The binder covers a mostly helical surface on its target, an abortive infection protein-like C-terminal domain-containing protein. Nonpolar side chains and small residues line the middle of this surface, while acidic and basic groups border it.

Target sequence: MGRQIPQPIISVVSEYIACAETHATLDSLFIYADAPGEAPTGSKAAKALEWLRRINKESDNPLAILGRLLEGYMEANFLDNPRSDEEKDKAEFVNKMHELFGKYGLSYVTGGFISDGSSITSSSLKEAIEKRNIPAVEMEFTRAMENIHTAPREAVSAACNIMESTFKIYIADEKLTPPTKQDLQGLWKTVRDSLGLDTKIIEDEDLKRILSGLYSITDGIGALRTHASSAHGAGRKIYRLQPRHARLAINAAHTLTMFILESWDEKLTTAKAS

Starting sequence of the 77-residue minibinder: GDDDDRRRRRRRRRFWRRLYRRLQQENEEFEDELKEDYKDAKKNGDDDGASFVADMIALSLELFRVFQAILRAFRRR

Structure prediction before any mutation:
């Protein structure tokens, strides 16, 4: 049972989107968000308000639906430099949503997520991974990304730690024998094989290509971590790690981690169904 | 059953579409910048820096290969 959307947030959101959307595009927003039930009848204002209240009443996770509903607004390309009156109105709405979320201990997280921040910062990366809580893990990668300008080496290390923790927690939770050498490639192979993704038995050519690429990515991340954080790479190096280099490394770790978590969740769902 | 499968497929599609857009947008700038980083390191005689940038270029290429494979798999579903 997830948190309820605070009523003031429902009021502000319903009022704005009713003005900003047509009936058809308003319906599309709620459908994209996986809101429950058919579109309510009535004016755009009545529809938006009723549907948001229904989300609170009928959804196991109302904030997840709200995050998806707002994704297009919160991530619009023009927010840093709006030009038209419509763009300026949307930017003002986005600013107000950030303030209002803050009042309730919430924050918008890139990707259509709403987080209460405190639960993720409270020691719970291990718990988020164990529960395959995708939004919580995405927030940790967002935090790493926010540090690329001030501490790029530390940002890369944080992302690599999330990825490595994912491997180790999977191995522990699935009660697997850890690999003899616990480098990233050994951890990846152990997790891959447990997920049933051994390329020797897979016939899907696209999946084979994905798995081959993911193997190469673990090797590349290992090399970058050596350059970014070890005395080997940090000795008398002339070249300074730039934010763009950190961003690339973080995106690579993020991709591999999410592939694992989605595959793990799918494995558990399939096992439950049988 | 069918509702669970449909919800799962929709979640996966949304996840990969979102990740693809983020990385595509960011990577269009990286290739040219990484090439210049490599040239600068070689010009300055910084072999360790050139090696680091070469690893960055290789990782960027692998990421794009993975994304293209994911998109092909996504289109088949």

All structures and binding outcomes described here are computed by a model, and none is measured in the laboratory.

The binder presents two helices. Helix 1 runs from target Met258 toward Arg244, mixing aromatic packing with salt bridges. Helix 2 lays nonpolar side chains against target Ile210, Ile217, Leu224 and Leu248, and ends with arginines beside target Asp206. Each variant is made from, and compared with, the baseline, meaning the best design so far.

## Variant 1

F15W + L19F + R65E + A73V is predicted to bind more tightly than the starting design. On helix 1, Trp15 keeps the phenylalanine's contact with target Met258 and also reaches Glu138. Binder Phe19 rests against target His254 and Thr255, which the leucine only grazed. On helix 2, Glu65 comes just within reach of target Arg209, and Val73 touches target Asp206 more lightly than the alanine did.

The larger rings plausibly cover the surface better, although the gain cannot be assigned to any one mutation. All four enter the baseline.

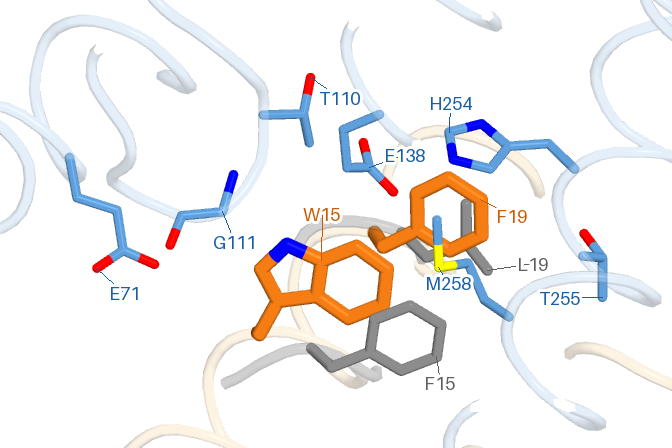
F15W and L19F near target Glu138, His254, Thr255 and Met258, with old side chains in gray, new ones in orange and target residues in blue. Only one of the repeated predictions is pictured each time, with dashes for its possible hydrogen bonds; the text goes by what most predictions agree on, which may be fewer bonds.

## Variant 2

N27Q + F30V + D37N + R72E ranks far worse, and the model cannot place it reliably. In the baseline, binder Asn27 brushes target Leu248, and binder Phe30 lies against target Arg244 and Arg247. Binder Asp37 and Arg72 form salt bridges with target Arg244 and Asp206, respectively. Removing one charge and reversing the other probably costs both bridges, though the other two mutations may contribute. The baseline stands.

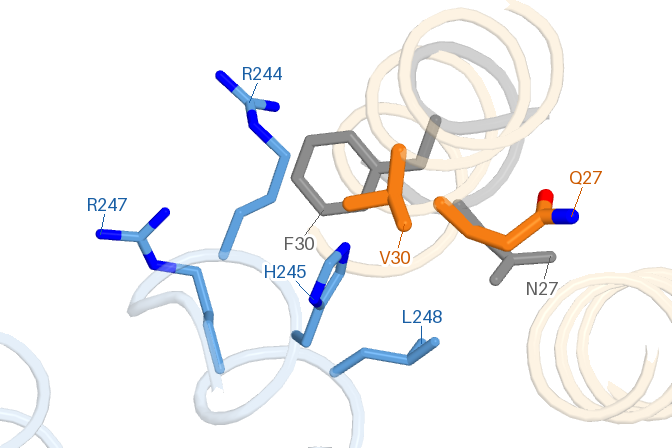
F30V and N27Q beside target Arg244, His245, Arg247 and Leu248.

## Variant 3

R21Q comes out ahead in the prediction and is carried forward. Neither arginine nor glutamine at this helix 1 position holds a contact with the target. Elsewhere, binder Trp15 and Arg18 gain packing against target Phe113 and Tyr32, respectively, while binder Leu59 loses target Leu248. The benefit appears indirect, and the contacts do not establish its cause.

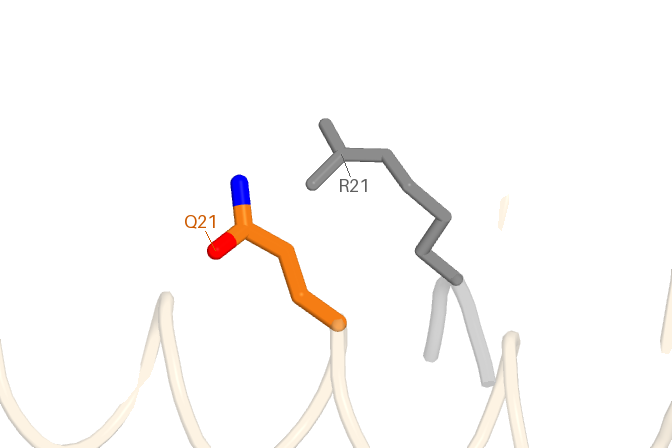
R21Q, with no target residue near enough to be drawn.

## Variant 4

With L63E, the design is far less likely to bind, by the model. Leu63 on helix 2 sits against target Ile217 and Ala252. The glutamate meets target Leu248 instead, and the binder shifts position. Burying a carboxylate among nonpolar groups strips away its water without supplying a partner, which is the likely penalty. Leucine stays.

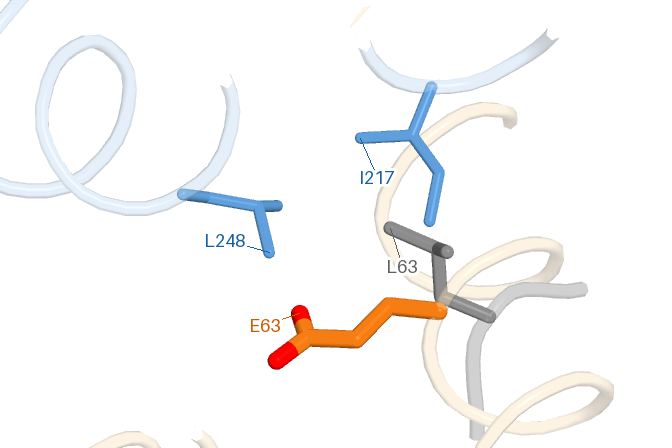
L63E near target Ile217 and Leu248, with the old binder superimposed on the new pose.

## Variant 5

L59F is predicted to bind much more weakly. One turn from position 63, binder Leu59 also contacts target Ile217 and Ala252. Phenylalanine keeps both and adds target Gly220, Ile221, Leu224 and Leu248, but helix 1 loses packing against target Phe113 and Tyr32. The ring may be too bulky to let both helices seat well. More contacts need not mean a better fit, and the mutation is dropped.

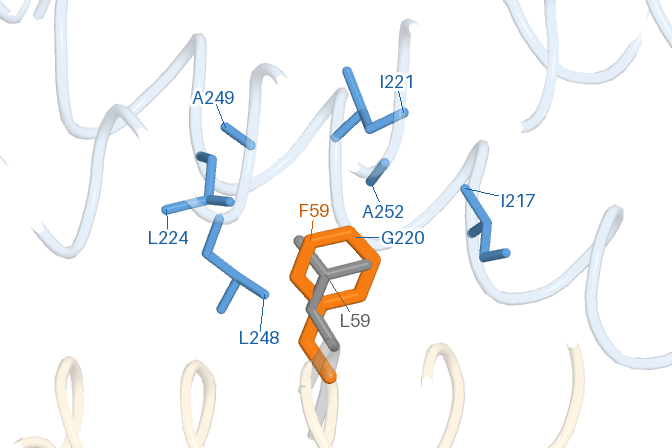
L59F among target Ile217, Gly220, Ile221, Leu224, Leu248 and Ala252.

## Variant 6

N27F falls far behind the baseline, leaving the binding geometry uncertain. Asn27 on helix 1 only skims target Leu248, so lost contacts hardly explain the result. Possibly there is no room here for a large, rigid ring. Asparagine is retained.

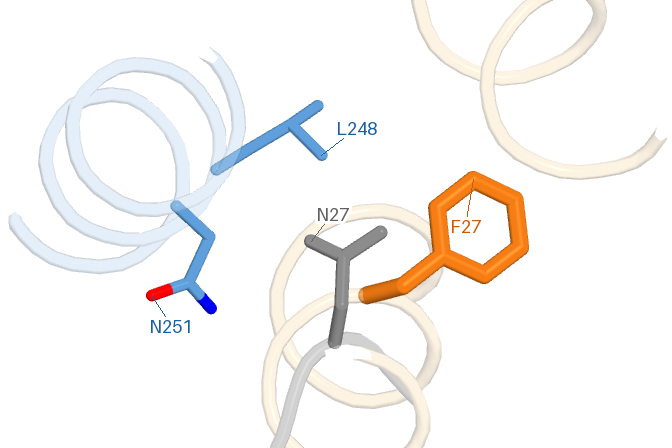
N27F near target Leu248 and Asn251, with the variant overlaid on the baseline pose.

## Variant 7

The model ranks R22K + E33Y + E62Y far worse and finds no dependable arrangement for the complex. In the baseline, binder Arg22 pairs with target Glu138, and binder Glu33 leans on target Arg244. Binder Glu62 pairs with target Arg209 while touching Ser216. The tyrosines replace negative charges with bulk beside target arginines, a plausible but unisolated cause. None of the three is kept.

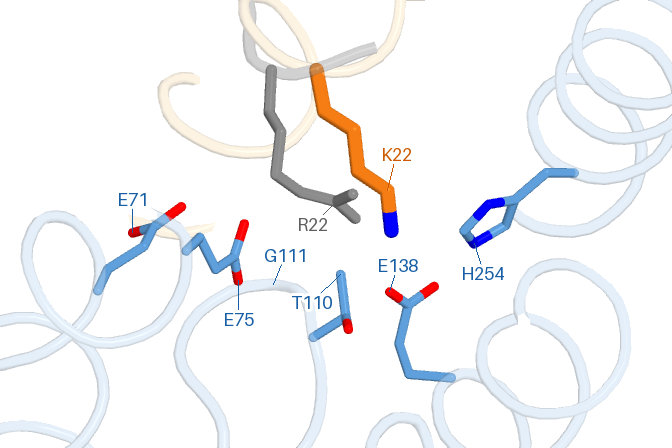
R22K overlaid on the baseline pose, near target Glu71, Glu75, Glu138 and His254.

## Variant 8

R22L + D37E + R76I comes out behind in the prediction and is set aside. Binder Leu22 loses the arginine's salt bridge to target Glu138, and binder Ile76 loses those to target Asp204 and Asp206. Binder Glu37 still pairs with target Arg244 but lacks the aspartate's hydrogen bond to His245. The pose also shifts. Nonpolar side chains cannot complement the acidic patches, which may account for the decline.

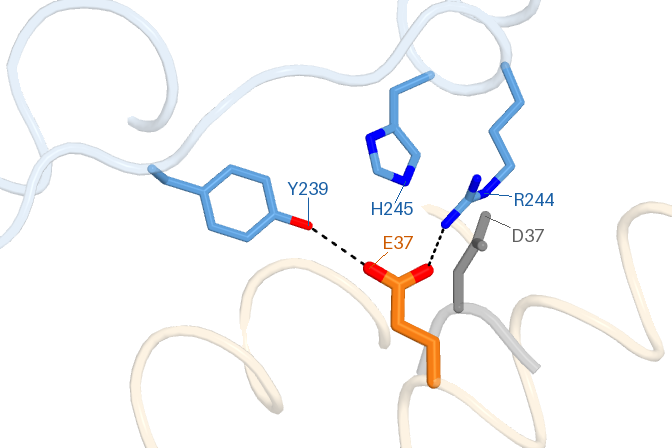
D37E beside target Tyr239, Arg244 and His245.

## Variant 9

D37H + L59W + E62S + E65Q is much less likely to bind, by the model, which gives it no trustworthy placement. The binder loses three acids: Asp37, which paired with target Arg244, and Glu62 and Glu65, which both met target Arg209. Tryptophan also adds bulk where binder Leu59 faced target Ile217 and Ala252. Crowding would agree with variant 5, but lost charge pairing could matter as much. The baseline is unchanged.

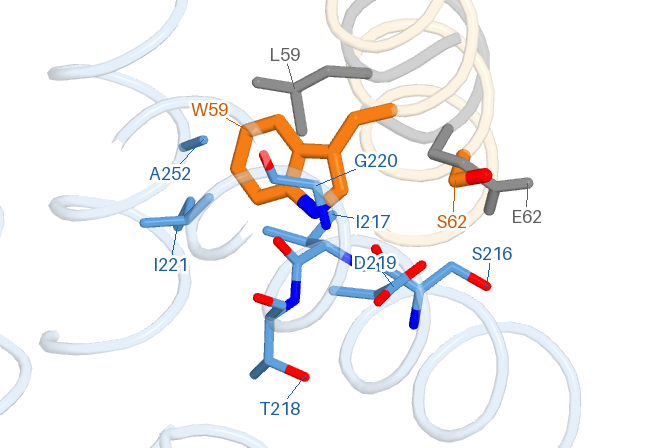
L59W and E62S overlaid on the baseline pose, near target Ser216, Ile217, Gly220 and Ala252.

## Variant 10

Y20F ranks far worse. Tyr20 on helix 1 forms a hydrogen bond with target Glu262, whereas phenylalanine makes no lasting contact. Binder Trp15 also loses its packing against target Phe113 and Ile134. Since only a hydroxyl is removed, its hydrogen bond probably helps position this part of the helix. Tyrosine remains.

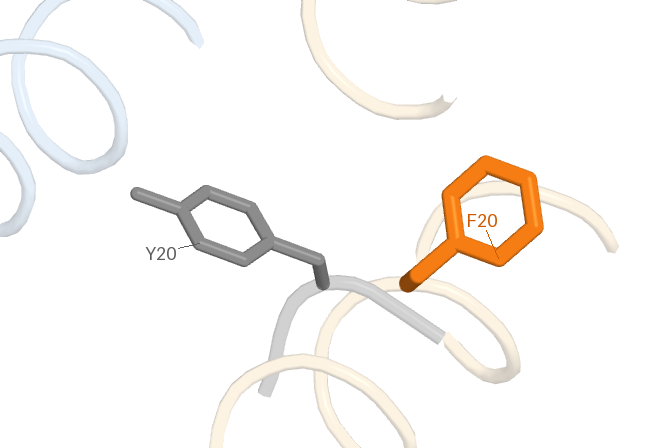
Y20F, with the old binder superimposed on the new pose and no target residue close enough to show.

## Variant 11

Much weaker binding is predicted for E62I, and the binder's position becomes uncertain. Glu62 on helix 2 forms a salt bridge with target Arg209 and rests against Ser216. Isoleucine offers packing surface but no charge, suggesting that this site depends on the acidic group. The baseline keeps glutamate.

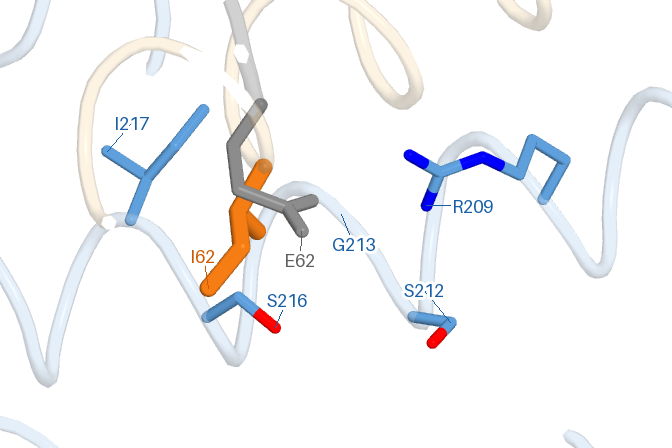
E62I overlaid on the baseline pose, beside target Arg209, Gly213 and Ser216.

## Variant 12

F30I ranks better and joins the baseline. Phe30 on helix 1 contacts only target Arg247, whereas isoleucine reaches both Arg247 and Leu248. Binder Leu59 gains target Gly220 and Leu248, although binder Met56 loses target His245. The branched side chain may let the helices settle more closely around target Leu248. Valine, also branched, accompanied three other mutations in variant 2, so its own effect is unknown.

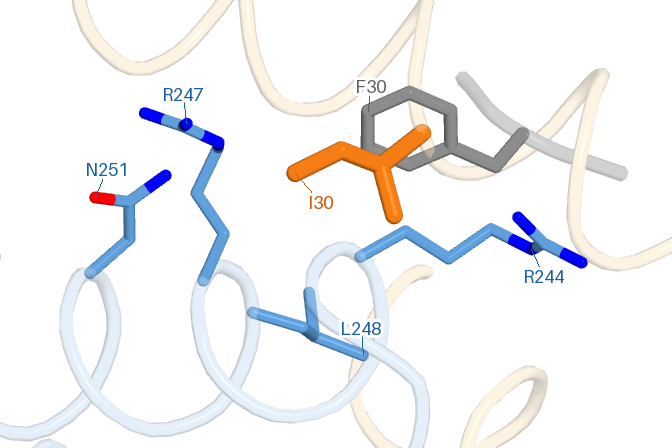
F30I near target Arg244, Arg247, Leu248 and Asn251.

## Variant 13

L23M + Q25R + S60A is predicted to bind more tightly. On helix 1, Met23 lies against target His254, whereas leucine only grazed Asn251 and Thr255. Binder position 25 barely reaches target Asn77 before or after, and Ala60 on helix 2 touches target Leu248 more lightly than serine did.

Binder Glu29 and Glu33 also gain salt bridges to target Arg247 and Arg244, respectively. These pairs and the methionine's reach may explain the gain, but the mutations are not tested separately. All three are carried forward.

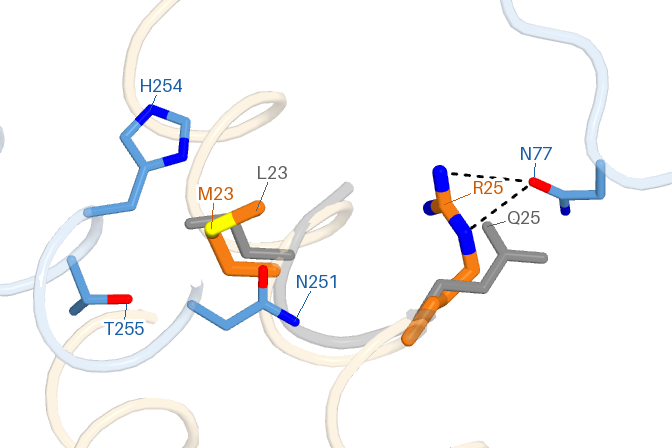
L23M and Q25R with target Asn77, Asn251, His254 and Thr255.

## Variant 14

W16Q + R17I + D40A comes out behind in the prediction and is not adopted. Trp16 on helix 1 spreads across target Ile134, Met258 and Glu262. Glutamine replaces this packing with a hydrogen bond to Glu262, and the binder shifts. Binder positions 17 and 40 have no persistent target contact in either design, making the lost ring the likeliest cause.

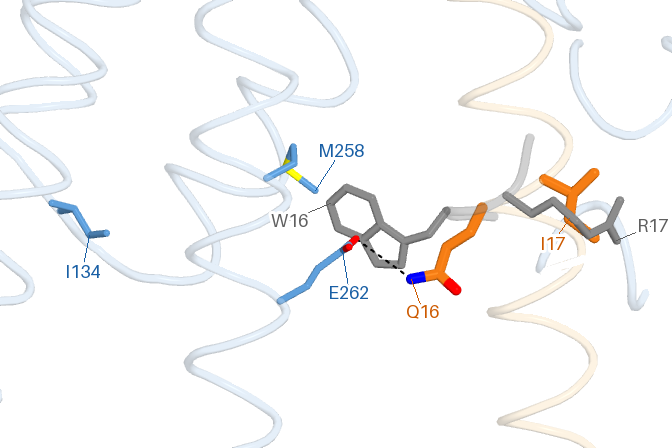
W16Q and R17I with target Ile134, Met258 and Glu262.

## Variant 15

W16Q alone also ranks worse than the baseline. The glutamine scarcely reaches target Glu262, the packing against Ile134 and Met258 disappears, and binder Arg12 loses its salt bridge to target Glu266. This mutation is therefore sufficient to lower the ranking, probably because a small amide cannot cover the patch as an indole does. Tryptophan stays.

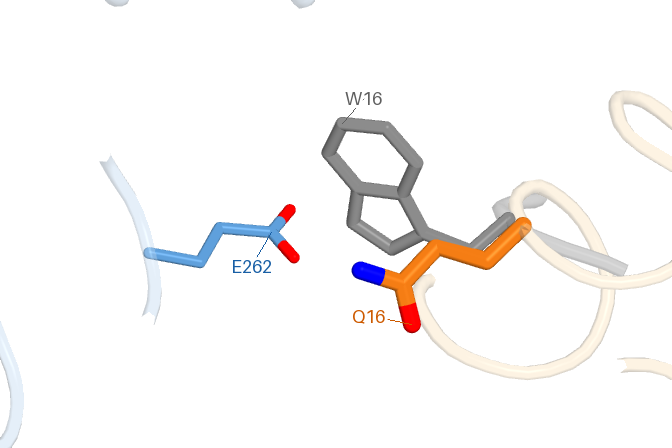
W16Q beside target Glu262, with the old binder superimposed on the new pose.

## What the predictions favor

The best design is variant 13, which ranks far better than the start and carries F15W + L19F + R21Q + L23M + Q25R + F30I + S60A + R65E + A73V.

Final sequence: GDDDDRRRRRRRRRWWRRFYQRMQRENEEIEDELKEDYKDAKKNGDDDGASFVADMIALALELFEVFQAILRVFRRR

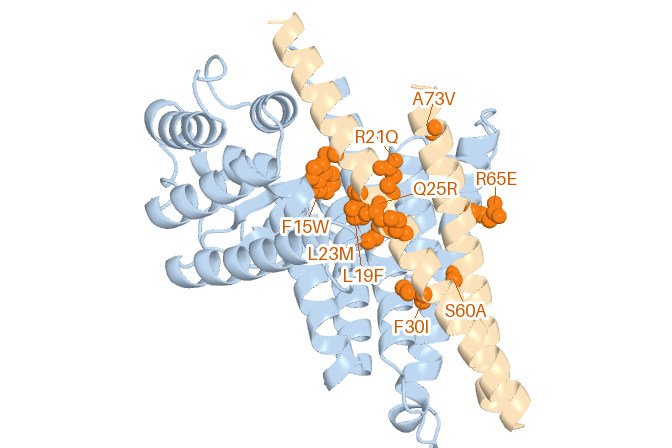
The final complex, with the target in pale blue, the binder in pale orange and side chains that differ from the start as orange spheres.

On helix 1, the predictions favor an aromatic cluster. Binder Trp15, Trp16 and Phe19 surround target Met258, while binder Tyr20 offers a hydroxyl to target Glu262. Single mutations support Trp16, Tyr20, the branched Ile30 and the noncontacting Gln21. The case for Trp15, Phe19 and Met23 rests on combined changes.

On helix 2, they favor leucines at positions 59 and 63 against the nonpolar surface around target Ile217. Binder Phe52, Met56, Val66 and Ile70 extend this packing, though they are untested. Around the edges, complementary charge is preferred: most directly, binder Glu62 near target Arg209, and less certainly, binder Asp37 near target Arg244 and binder Arg22, Arg72 and Arg76 facing target acids.

The changes to avoid, by these predictions, are large rings at binder positions 27 and 59, a buried charge at 63, and loss of the indole at 16, the hydroxyl at 20 or the acid at 62.